The target is the Peptide chain release factor 3 C-terminal domain-containing protein, and the binder is an 89-residue minibinder.

Target sequence: MPSFSPELFAYLKSTDPSQYKNFKKGVSELQEEGAVQILQSLDESKRDPILAAVGQLQFEVVQYRLQEEYGVETRLEPLGFSLARWVVEGWDALEKAGRLFNTVVVKDRWDAPVLLFKNQWNLEQVAGDCPDLKLSAIAIPPSL

Starting binder sequence: GIILDVSGKGERVRIELPIDEDFDEKKLKKSIKIVVKILEKHGFTVNVYETEDDDELDEDVTIPPDSSLEREVRELIYAIFYKYFRKPQ

Backbone model:
């Protein structure tokens, strides 16, 4: 089990639209290997995957592999968040918690809800405002 | 197993990778080269070697997990070797 949770987030974008199919293939295959953690915006107009990492070196590995293995040049568009928490009890629990200030809701590869926070203070404020909302610092794979 | 001994910026960490028949040897060697190349680009010295048995991993488990170098190296390993990475021996 990893002892770390993500602290860096960025949209991953292909720099050449003609390579979009290879880009999608490469991201999907790296995710299936467990080589990268991917989040997805709930906004349908934002289809670029969100990379989630603990450090900048992980971003470099993903971009390197996409270039070398799939021939796809990419760029990163950083997000202004520094923490992620999985909502342990899922979408129903998140909806019951109501409005959460200064957070963004995204989803993981299993369509589970994930909250992005700007900093630790932001997380502590939300946890205090919603004491019944159970949060995990790491992803919660579905039971098989 | 295979040891990655990473040092630089006043820190050192040793991480053992398991060697078993389930690894694709070519894929493993390629992945190690990528990790080494990235770490050396950032000014770290990396030695890769093999040992029969090593209690070093128990000592590494007791080291605070969020030291700068250990965290970065474990993240790289997690990103590349997640499928093959197991609890340290």
């Amino acid at each position: 089990m990893p002892s770390f949770s993500p602290e860096l987030f960025a949209y991953l974008k292909s720099t050449d639209p003609s390579q979009y199919k290879n880009f999608k293939k490469g991201v999907s295959e790296l995710q299936e290997e467990g080589a990268v953690q991917i989040l997805q915006s709930l906004d349908e107009s934002k289809r670029d995957p969100i990379l989630a990492a603990v450090g900048q070196l992980q971003f470099e590995v993903v971009q390197y592999r996409l270039q070398e293995e799939y021939g796809v040049e990419t760029r990163l568009e950083p997000l202004g968040f520094s923490l992620a928490r999985w909502v342990v009890e899922g979408w129903d629990a998140l909806e019951k918690a109501g409005r959460l200030f200064n957070t963004v809701v995204v989803k993981d590869r299993w369509d589970a809800p994930v909250l992005l926070f700007k900093n630790q203070w932001n997380l502590e404020q939300v946890a205090g405002d919603c004491p019944d909302l159970k949060l995990s610092a790491i992803a919660i794979p579905p039971s098989l | 197993g295979i040891i990655l001994d990473v040092s630089g910026k006043g820190e050192r960490v040793r991480i053992e990778l398991p060697i078993d028949e389930d690894f694709d040897e070519k894929k493993l060697k390629k992945s190690i080269k990528i990790v080494v190349k990235i770490l050396e680009k950032h000014g770290f010295t990396v030695n890769v070697y093999e040992t029969e048995d090593d209690d070093e991993l128990d000592e590494d488990v007791t080291i605070p997990p969020d030291s700068s170098l250990e965290r970065e190296v474990r993240e790289l390993i997690y990103a590349i070797f997640y499928k093959y990475f197991r609890k340290p021996q």

Everything below, structures and changes in binding alike, is computed by a model; none of it has been measured.

The first step is K37W, on helix 1 of the binder, and it ranks lower in predicted affinity than the starting design. The model has no confident pose for either version, so there are no reliable contacts to explain the drop. Trp swaps a flexible, positively charged side chain for a large aromatic one, but what that does at the interface can't be read here. Lys37 stays.

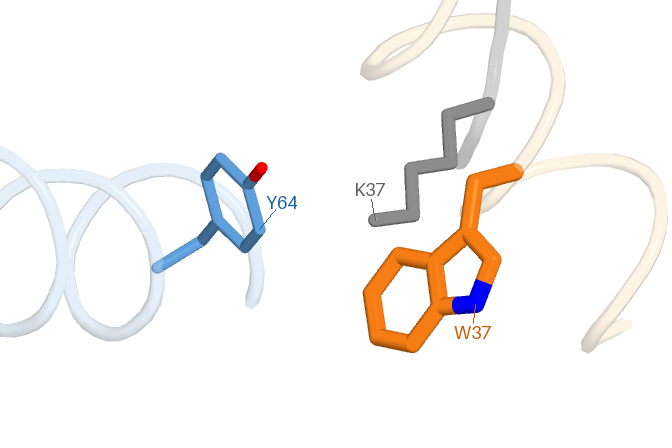
Close-up of K37W with the target's Tyr64 (old side chain gray, new one orange, target blue). These views use one predicted model apiece and draw its polar contacts as dashes; the text goes by what most predictions agree on, which may be fewer bonds.

The next step combines four substitutions on helix 3: E75M, I80A, Y82S and K83R. Together they are predicted to bind far better, and a confident pose appears. In it, binder Met75 packs against the target's Phe4, Val54 and Gln58, where an apolar side chain fits better than a charged Glu would. Ala80 lies lightly against Val61 and Arg65. Ser82 hydrogen-bonds to Glu33 and Arg65 and packs on Glu33 and Ala35. Arg83 forms a salt bridge with Glu69 and a backbone hydrogen bond to Glu33, though it also sits near the like-charged Arg65. The old contacts are unknown, and the gain belongs to the set, not to any one member. All four carry forward.

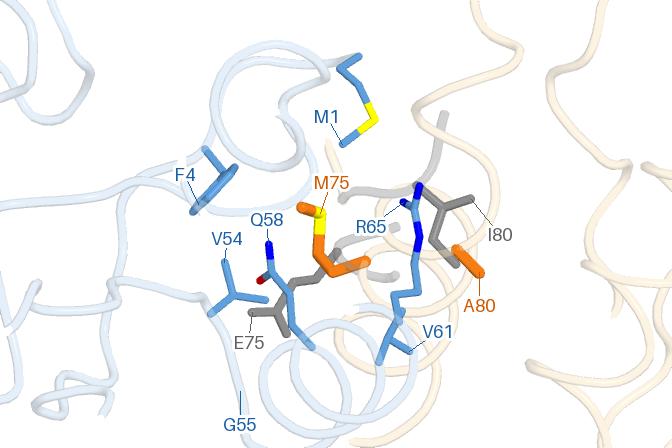
Close-up of E75M and I80A with the target's Met1, Phe4, Val54, Gly55, Gln58, Val61 and Arg65.

R71K, near the start of helix 3, is predicted to be harmless: it ranks about level with the working design. Arg71 makes a salt bridge with the target's Glu7 and packs on Val54, while Lys71 only grazes both. Lys keeps the positive charge facing an acidic residue, which may be why so little changes. The working design keeps Arg71.

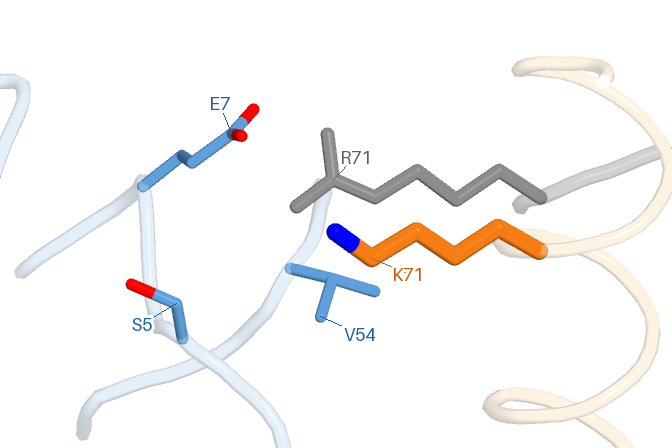
Close-up of R71K with the target's Ser5, Glu7 and Val54.

R83N, near the end of helix 3, leaves predicted affinity about the same. Asn83 keeps the backbone hydrogen bond to the target's Glu33 and still packs on it, but the salt bridge with Glu69 is gone. So is the like-charge proximity to Arg65, and those two losses may roughly cancel. Elsewhere, binder Ile34 gains packing on Val61. Arg83 stays.

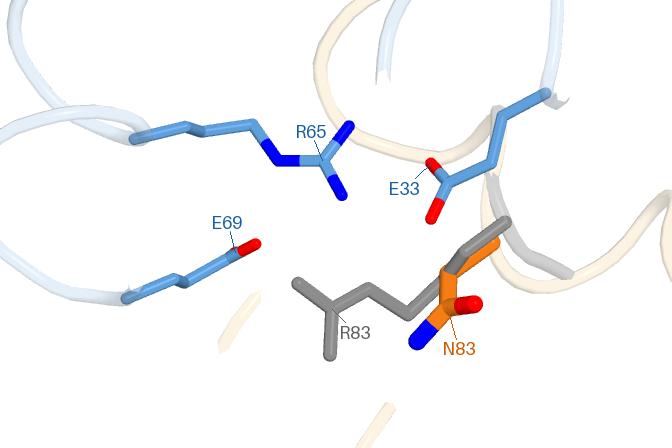
Close-up of R83N with the target's Glu33, Arg65 and Glu69.

Four substitutions come together next: E72K, A80R and R83I on helix 3, and F85I in the loop after it. The combination is predicted to destabilize the complex severely, and the confident pose disappears. Before the change, Glu72 packs on the target's Leu57, Ala80 lightly meets Val61 and Arg65, Arg83 has its contacts with Glu33 and Glu69, and Phe85 packs on Met1. A80R would bring a large positive side chain toward Arg65, a plausible problem, but the step can't say which substitution does the damage. None is kept.

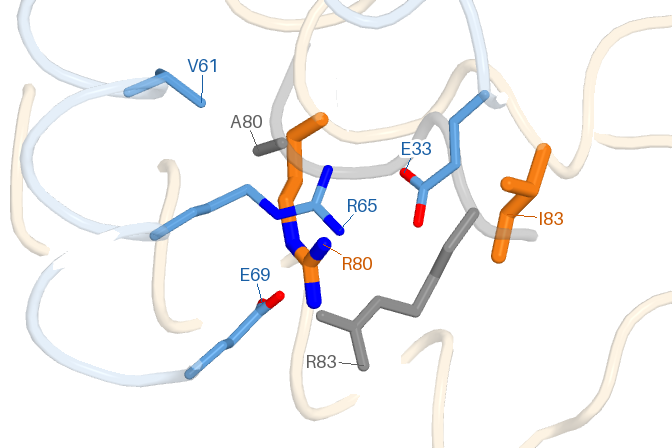
Close-up of R83I and A80R with the target's Glu33, Val61, Arg65 and Glu69.

L76A, in the middle of helix 3, is predicted to bind far better. On contacts alone this is surprising: Leu76 packs on the target's Leu57 and Val61, while Ala76 keeps only Leu57. The listed contacts don't account for the gain. A smaller side chain may let the helix sit more comfortably, but that is an inference. Ala76 joins the working design.

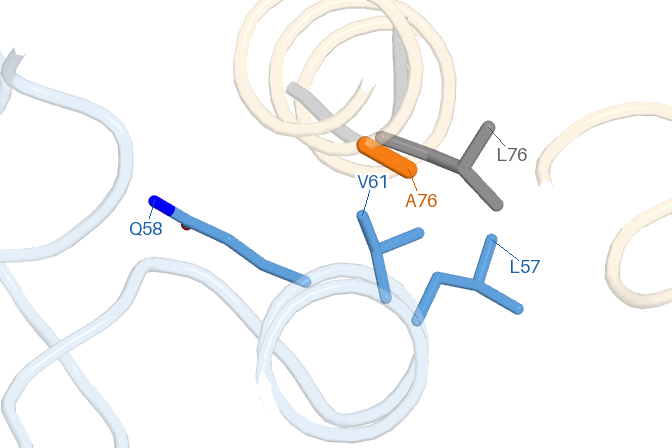
Close-up of L76A with the target's Leu57, Gln58 and Val61.

The next step changes four positions: K37E on helix 1, F44W on a strand, and E72Q and A76M on helix 3. Predicted affinity comes out about unchanged. Glu37 loses Lys37's light touch on the target's Tyr64, and Trp44 meets Leu57 as slightly as Phe44 does. Gln72 trades packing on Leu57 for Val54 while keeping Gly55. Met76 packs on both Leu57 and Val61, but binder Met75 loses Gln58. Gains and losses may offset, and individual effects can't be separated. The working design stays as it is.

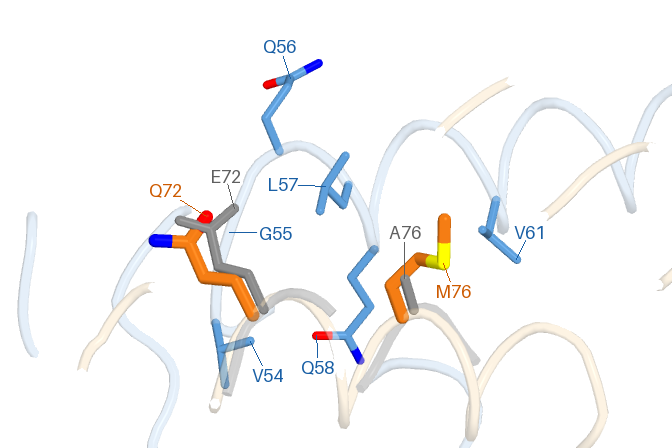
Close-up of E72Q and A76M with the target's Val54, Gly55, Gln56, Leu57, Gln58 and Val61.

I38V, on helix 1, is predicted to be helpful, a clear gain. Ile38 packs on the target's Glu60 and Val61; the shorter Val38 packs on those and on Leu57 and Tyr64 too. One turn earlier, binder Ile34 gains packing on Val61, Arg65 and Glu68, while Arg83 gives up a salt bridge with Glu33. Trimming the side chain may let helix 1 settle more closely on the target. Val38 carries forward.

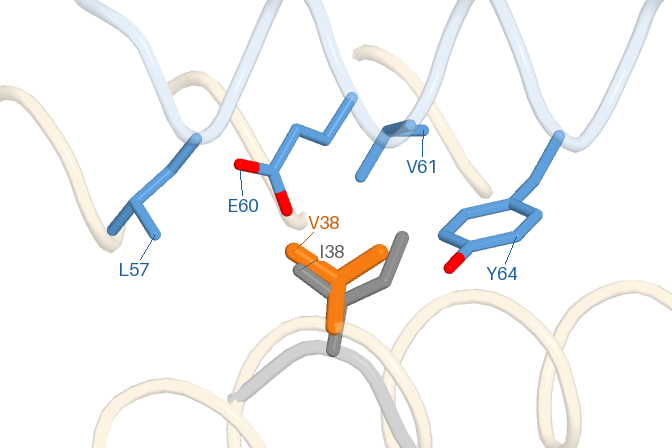
Close-up of I38V with the target's Leu57, Glu60, Val61 and Tyr64.

R74H, on helix 3, ranks about even with the working design. Neither Arg74 nor His74 has a steady contact with the target, which fits the flat result. The one recorded loss is a backbone-to-backbone hydrogen bond between binder Arg86 and the target's Met1. Arg74 remains.

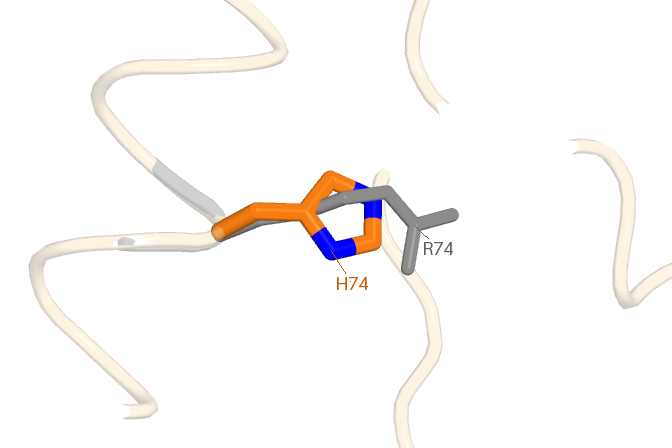
Close-up of R74H, with no target residue close enough to be drawn.

V38M on helix 1 is now combined with V73M, S82G and R83H on helix 3, and the set is predicted to bind far worse. Met38 loses Leu57 but keeps the target's Glu60, Val61 and Tyr64. Met73 loses a faint touch on Leu57. Gly82 has no side chain to hydrogen-bond with Glu33 and Arg65, and His83 packs on Glu33 without the salt bridge to Glu69. Binder Lys41 also loses its salt bridge with Glu60, Ile34 loses Val61 and Met75 loses Gln58. Glu72 picks up hydrogen bonds to the backbone of Gln56 and Leu57, evidently not enough to compensate. The blame can't be divided, and all four are dropped.

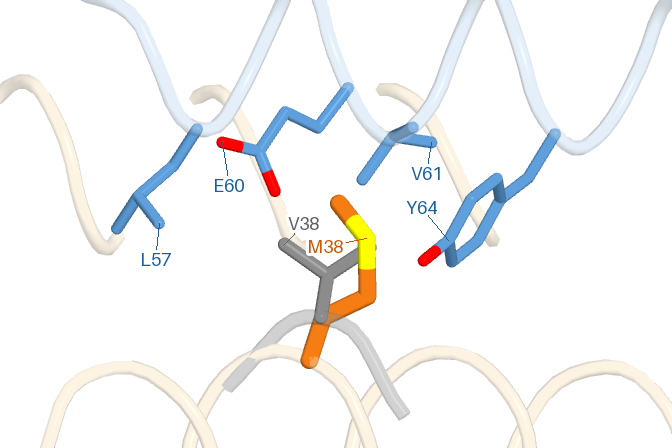
Close-up of V38M with the target's Leu57, Glu60, Val61 and Tyr64.

R71K comes up again, this time in the improved working design, and is again predicted to be harmless. Lys71 keeps the salt bridge with the target's Glu7 and adds packing on Val54. Either positively charged side chain seems able to serve here. Arg71 stays.

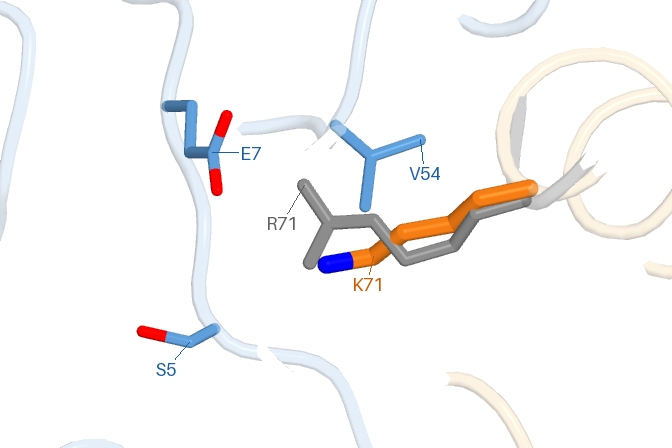
Close-up of R71K in the newer working design, with the target's Ser5, Glu7 and Val54.

Y78K, on helix 3, barely moves the predicted affinity. Tyr78 packs on the target's Met1 and Pro2; Lys78 has no steady contact, and neighboring Ser82 loses its packing on Met1. The aromatic contact with this end of the target apparently contributes little in the model. Tyr78 stays.

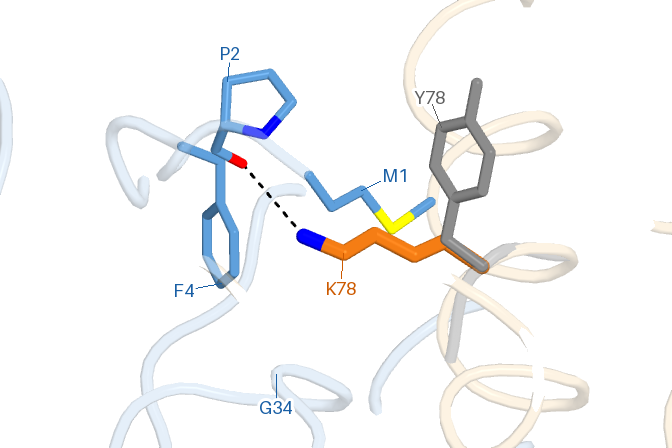
Close-up of Y78K with the target's Met1, Pro2, Phe4 and Gly34.

K87L, in the C-terminal loop, ranks about the same. Lys87 lightly touches the target's Glu32 and Glu33, whereas Leu87 lightly touches Met1, and Arg86 loses its backbone hydrogen bond to Met1. Slight contacts on both sides of the swap are consistent with a small effect. Lys87 is retained.

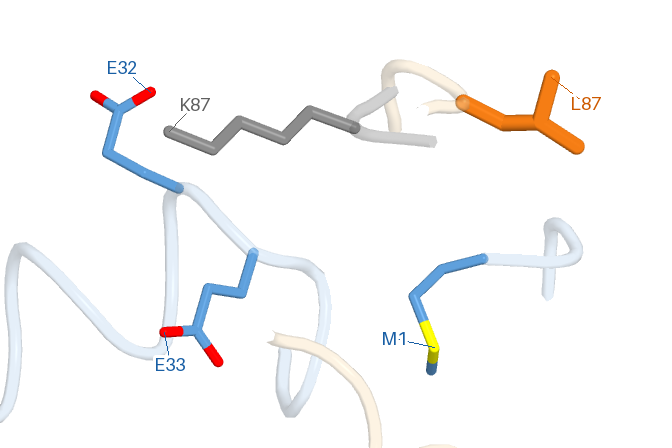
Close-up of K87L with the target's Met1, Glu32 and Glu33.

A80F, on helix 3, is predicted to be harmful, and by a large margin. Phe80 itself makes more contact than Ala80, packing on the target's Val61, Tyr64 and Arg65. Helix 1 pays, though: Lys30 loses its packing on Glu68 and its hydrogen bond to that residue's backbone, and Ile34 loses Val61. The bulky ring probably disturbs how the two helices share this surface. Ala80 stays.

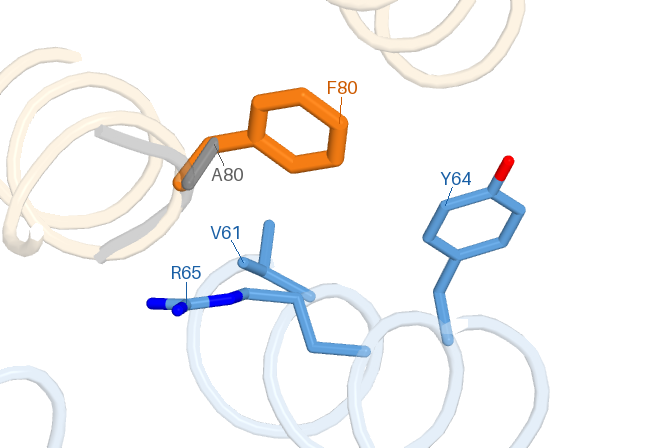
Close-up of A80F with the target's Val61, Tyr64 and Arg65.

A80S, at the same position, leaves predicted affinity essentially level. Ser80 touches the target's Val61 and Arg65 as lightly as Ala80 does, although Arg86 loses its backbone hydrogen bond to Met1. Ser is nearly as small as Ala, so the fit is probably preserved. The working design doesn't change.

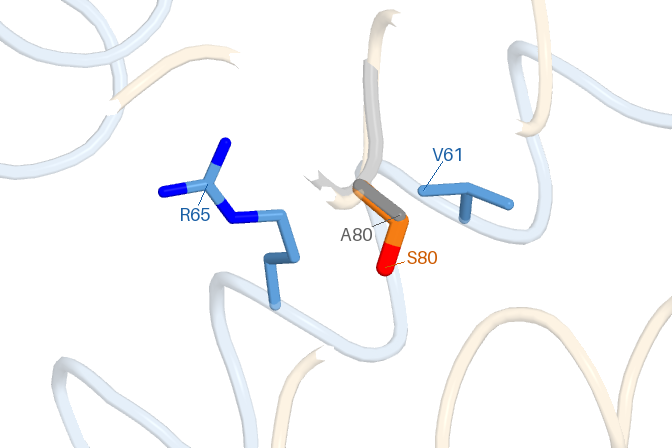
Close-up of A80S with the target's Val61 and Arg65.

V73F, on helix 3, is predicted to bind worse. Phe73 packs on the target's Leu57, which Val73 only brushes, and Glu72 gains packing on Leu57 and hydrogen bonds to the backbone of Gln56 and Leu57. Against that, Ala79 loses Val61 and Arg86 loses its backbone bond to Met1. The larger ring may shift the helix at the expense of contacts farther along. Val73 stays.

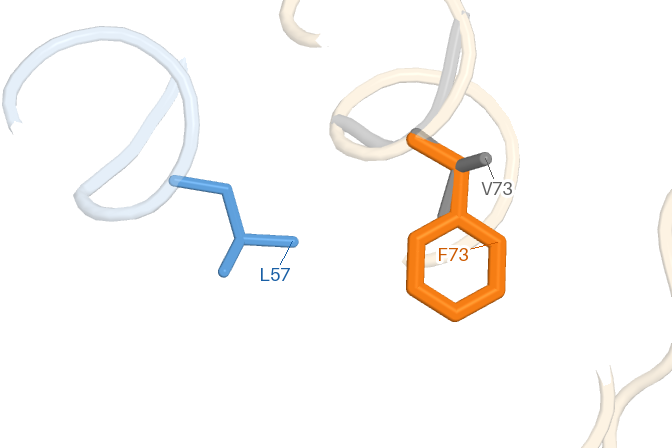
Close-up of V73F with the target's Leu57.

P88I, in the C-terminal loop, is predicted to be harmless. Pro88 just touches the target's Met1 and Glu33, Ile88 has no steady contact, and Arg86 again loses its bond to Met1. Little was anchored here to begin with, so little is lost. Pro88 stays.

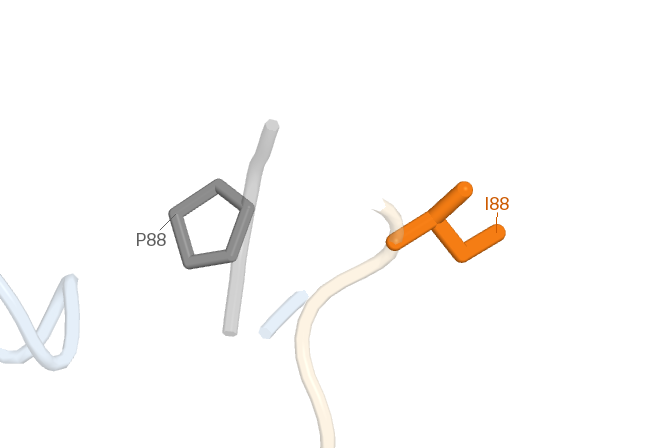
Close-up of P88I, the old binder laid onto the new pose, with no target residue close enough to be drawn.

The best-ranked design is therefore the starting sequence plus E75M, I80A, Y82S, K83R, L76A and I38V. It is predicted to bind far better than the start, with a confident modelled interface.

Final binder sequence: GIILDVSGKGERVRIELPIDEDFDEKKLKKSIKIVVKVLEKHGFTVNVYETEDDDELDEDVTIPPDSSLEREVRMAIYAAFSRYFRKPQ

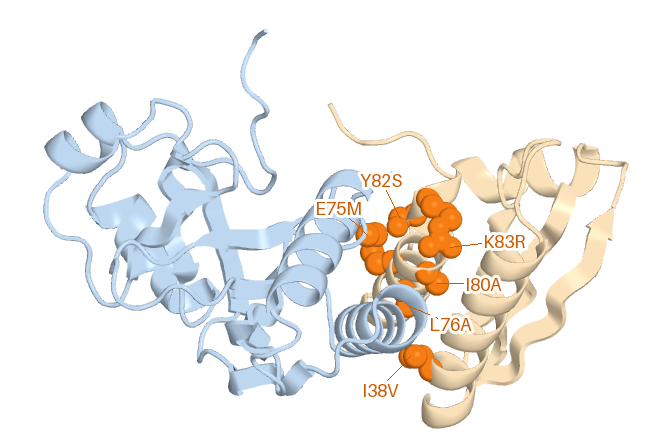
The whole final complex, target pale blue and binder pale orange, with side chains that differ from the start as orange spheres.

What does this target want from a binder? The predictions favor two helices sharing the surface around the target's Leu57, Val61 and Arg65. On helix 1, position 38 favors a compact apolar side chain: Val beats Ile in a clean comparison, while Met appears only in a losing combination. Ile34 beside it packs on Val61, Tyr64, Arg65 and Glu68, and Lys41 pairs with Glu60.

On helix 3, small side chains are favored where the helix runs close to the target. At 76, Ala clearly outranks Leu. At 80, Ala and Ser rank alike and Phe is far worse; Arg fails too, but only alongside other changes. At 73, Val is preferred to Phe. Met75 offers apolar packing to Phe4, Val54 and Gln58, and Ser82 offers hydrogen bonds to Glu33 and Arg65, though neither has been tested alone. Position 71 accepts Arg or Lys opposite Glu7. At 83, Arg and Asn rank alike, so the salt bridge with Glu69 looks dispensable.

The main thing to avoid is adding bulk just to gain contact: Phe at 73 and at 80 both touch more of the target and rank lower. Positions 74, 78, 87 and 88 tolerate the single changes tried, so they look like better places to adjust other properties than to seek affinity.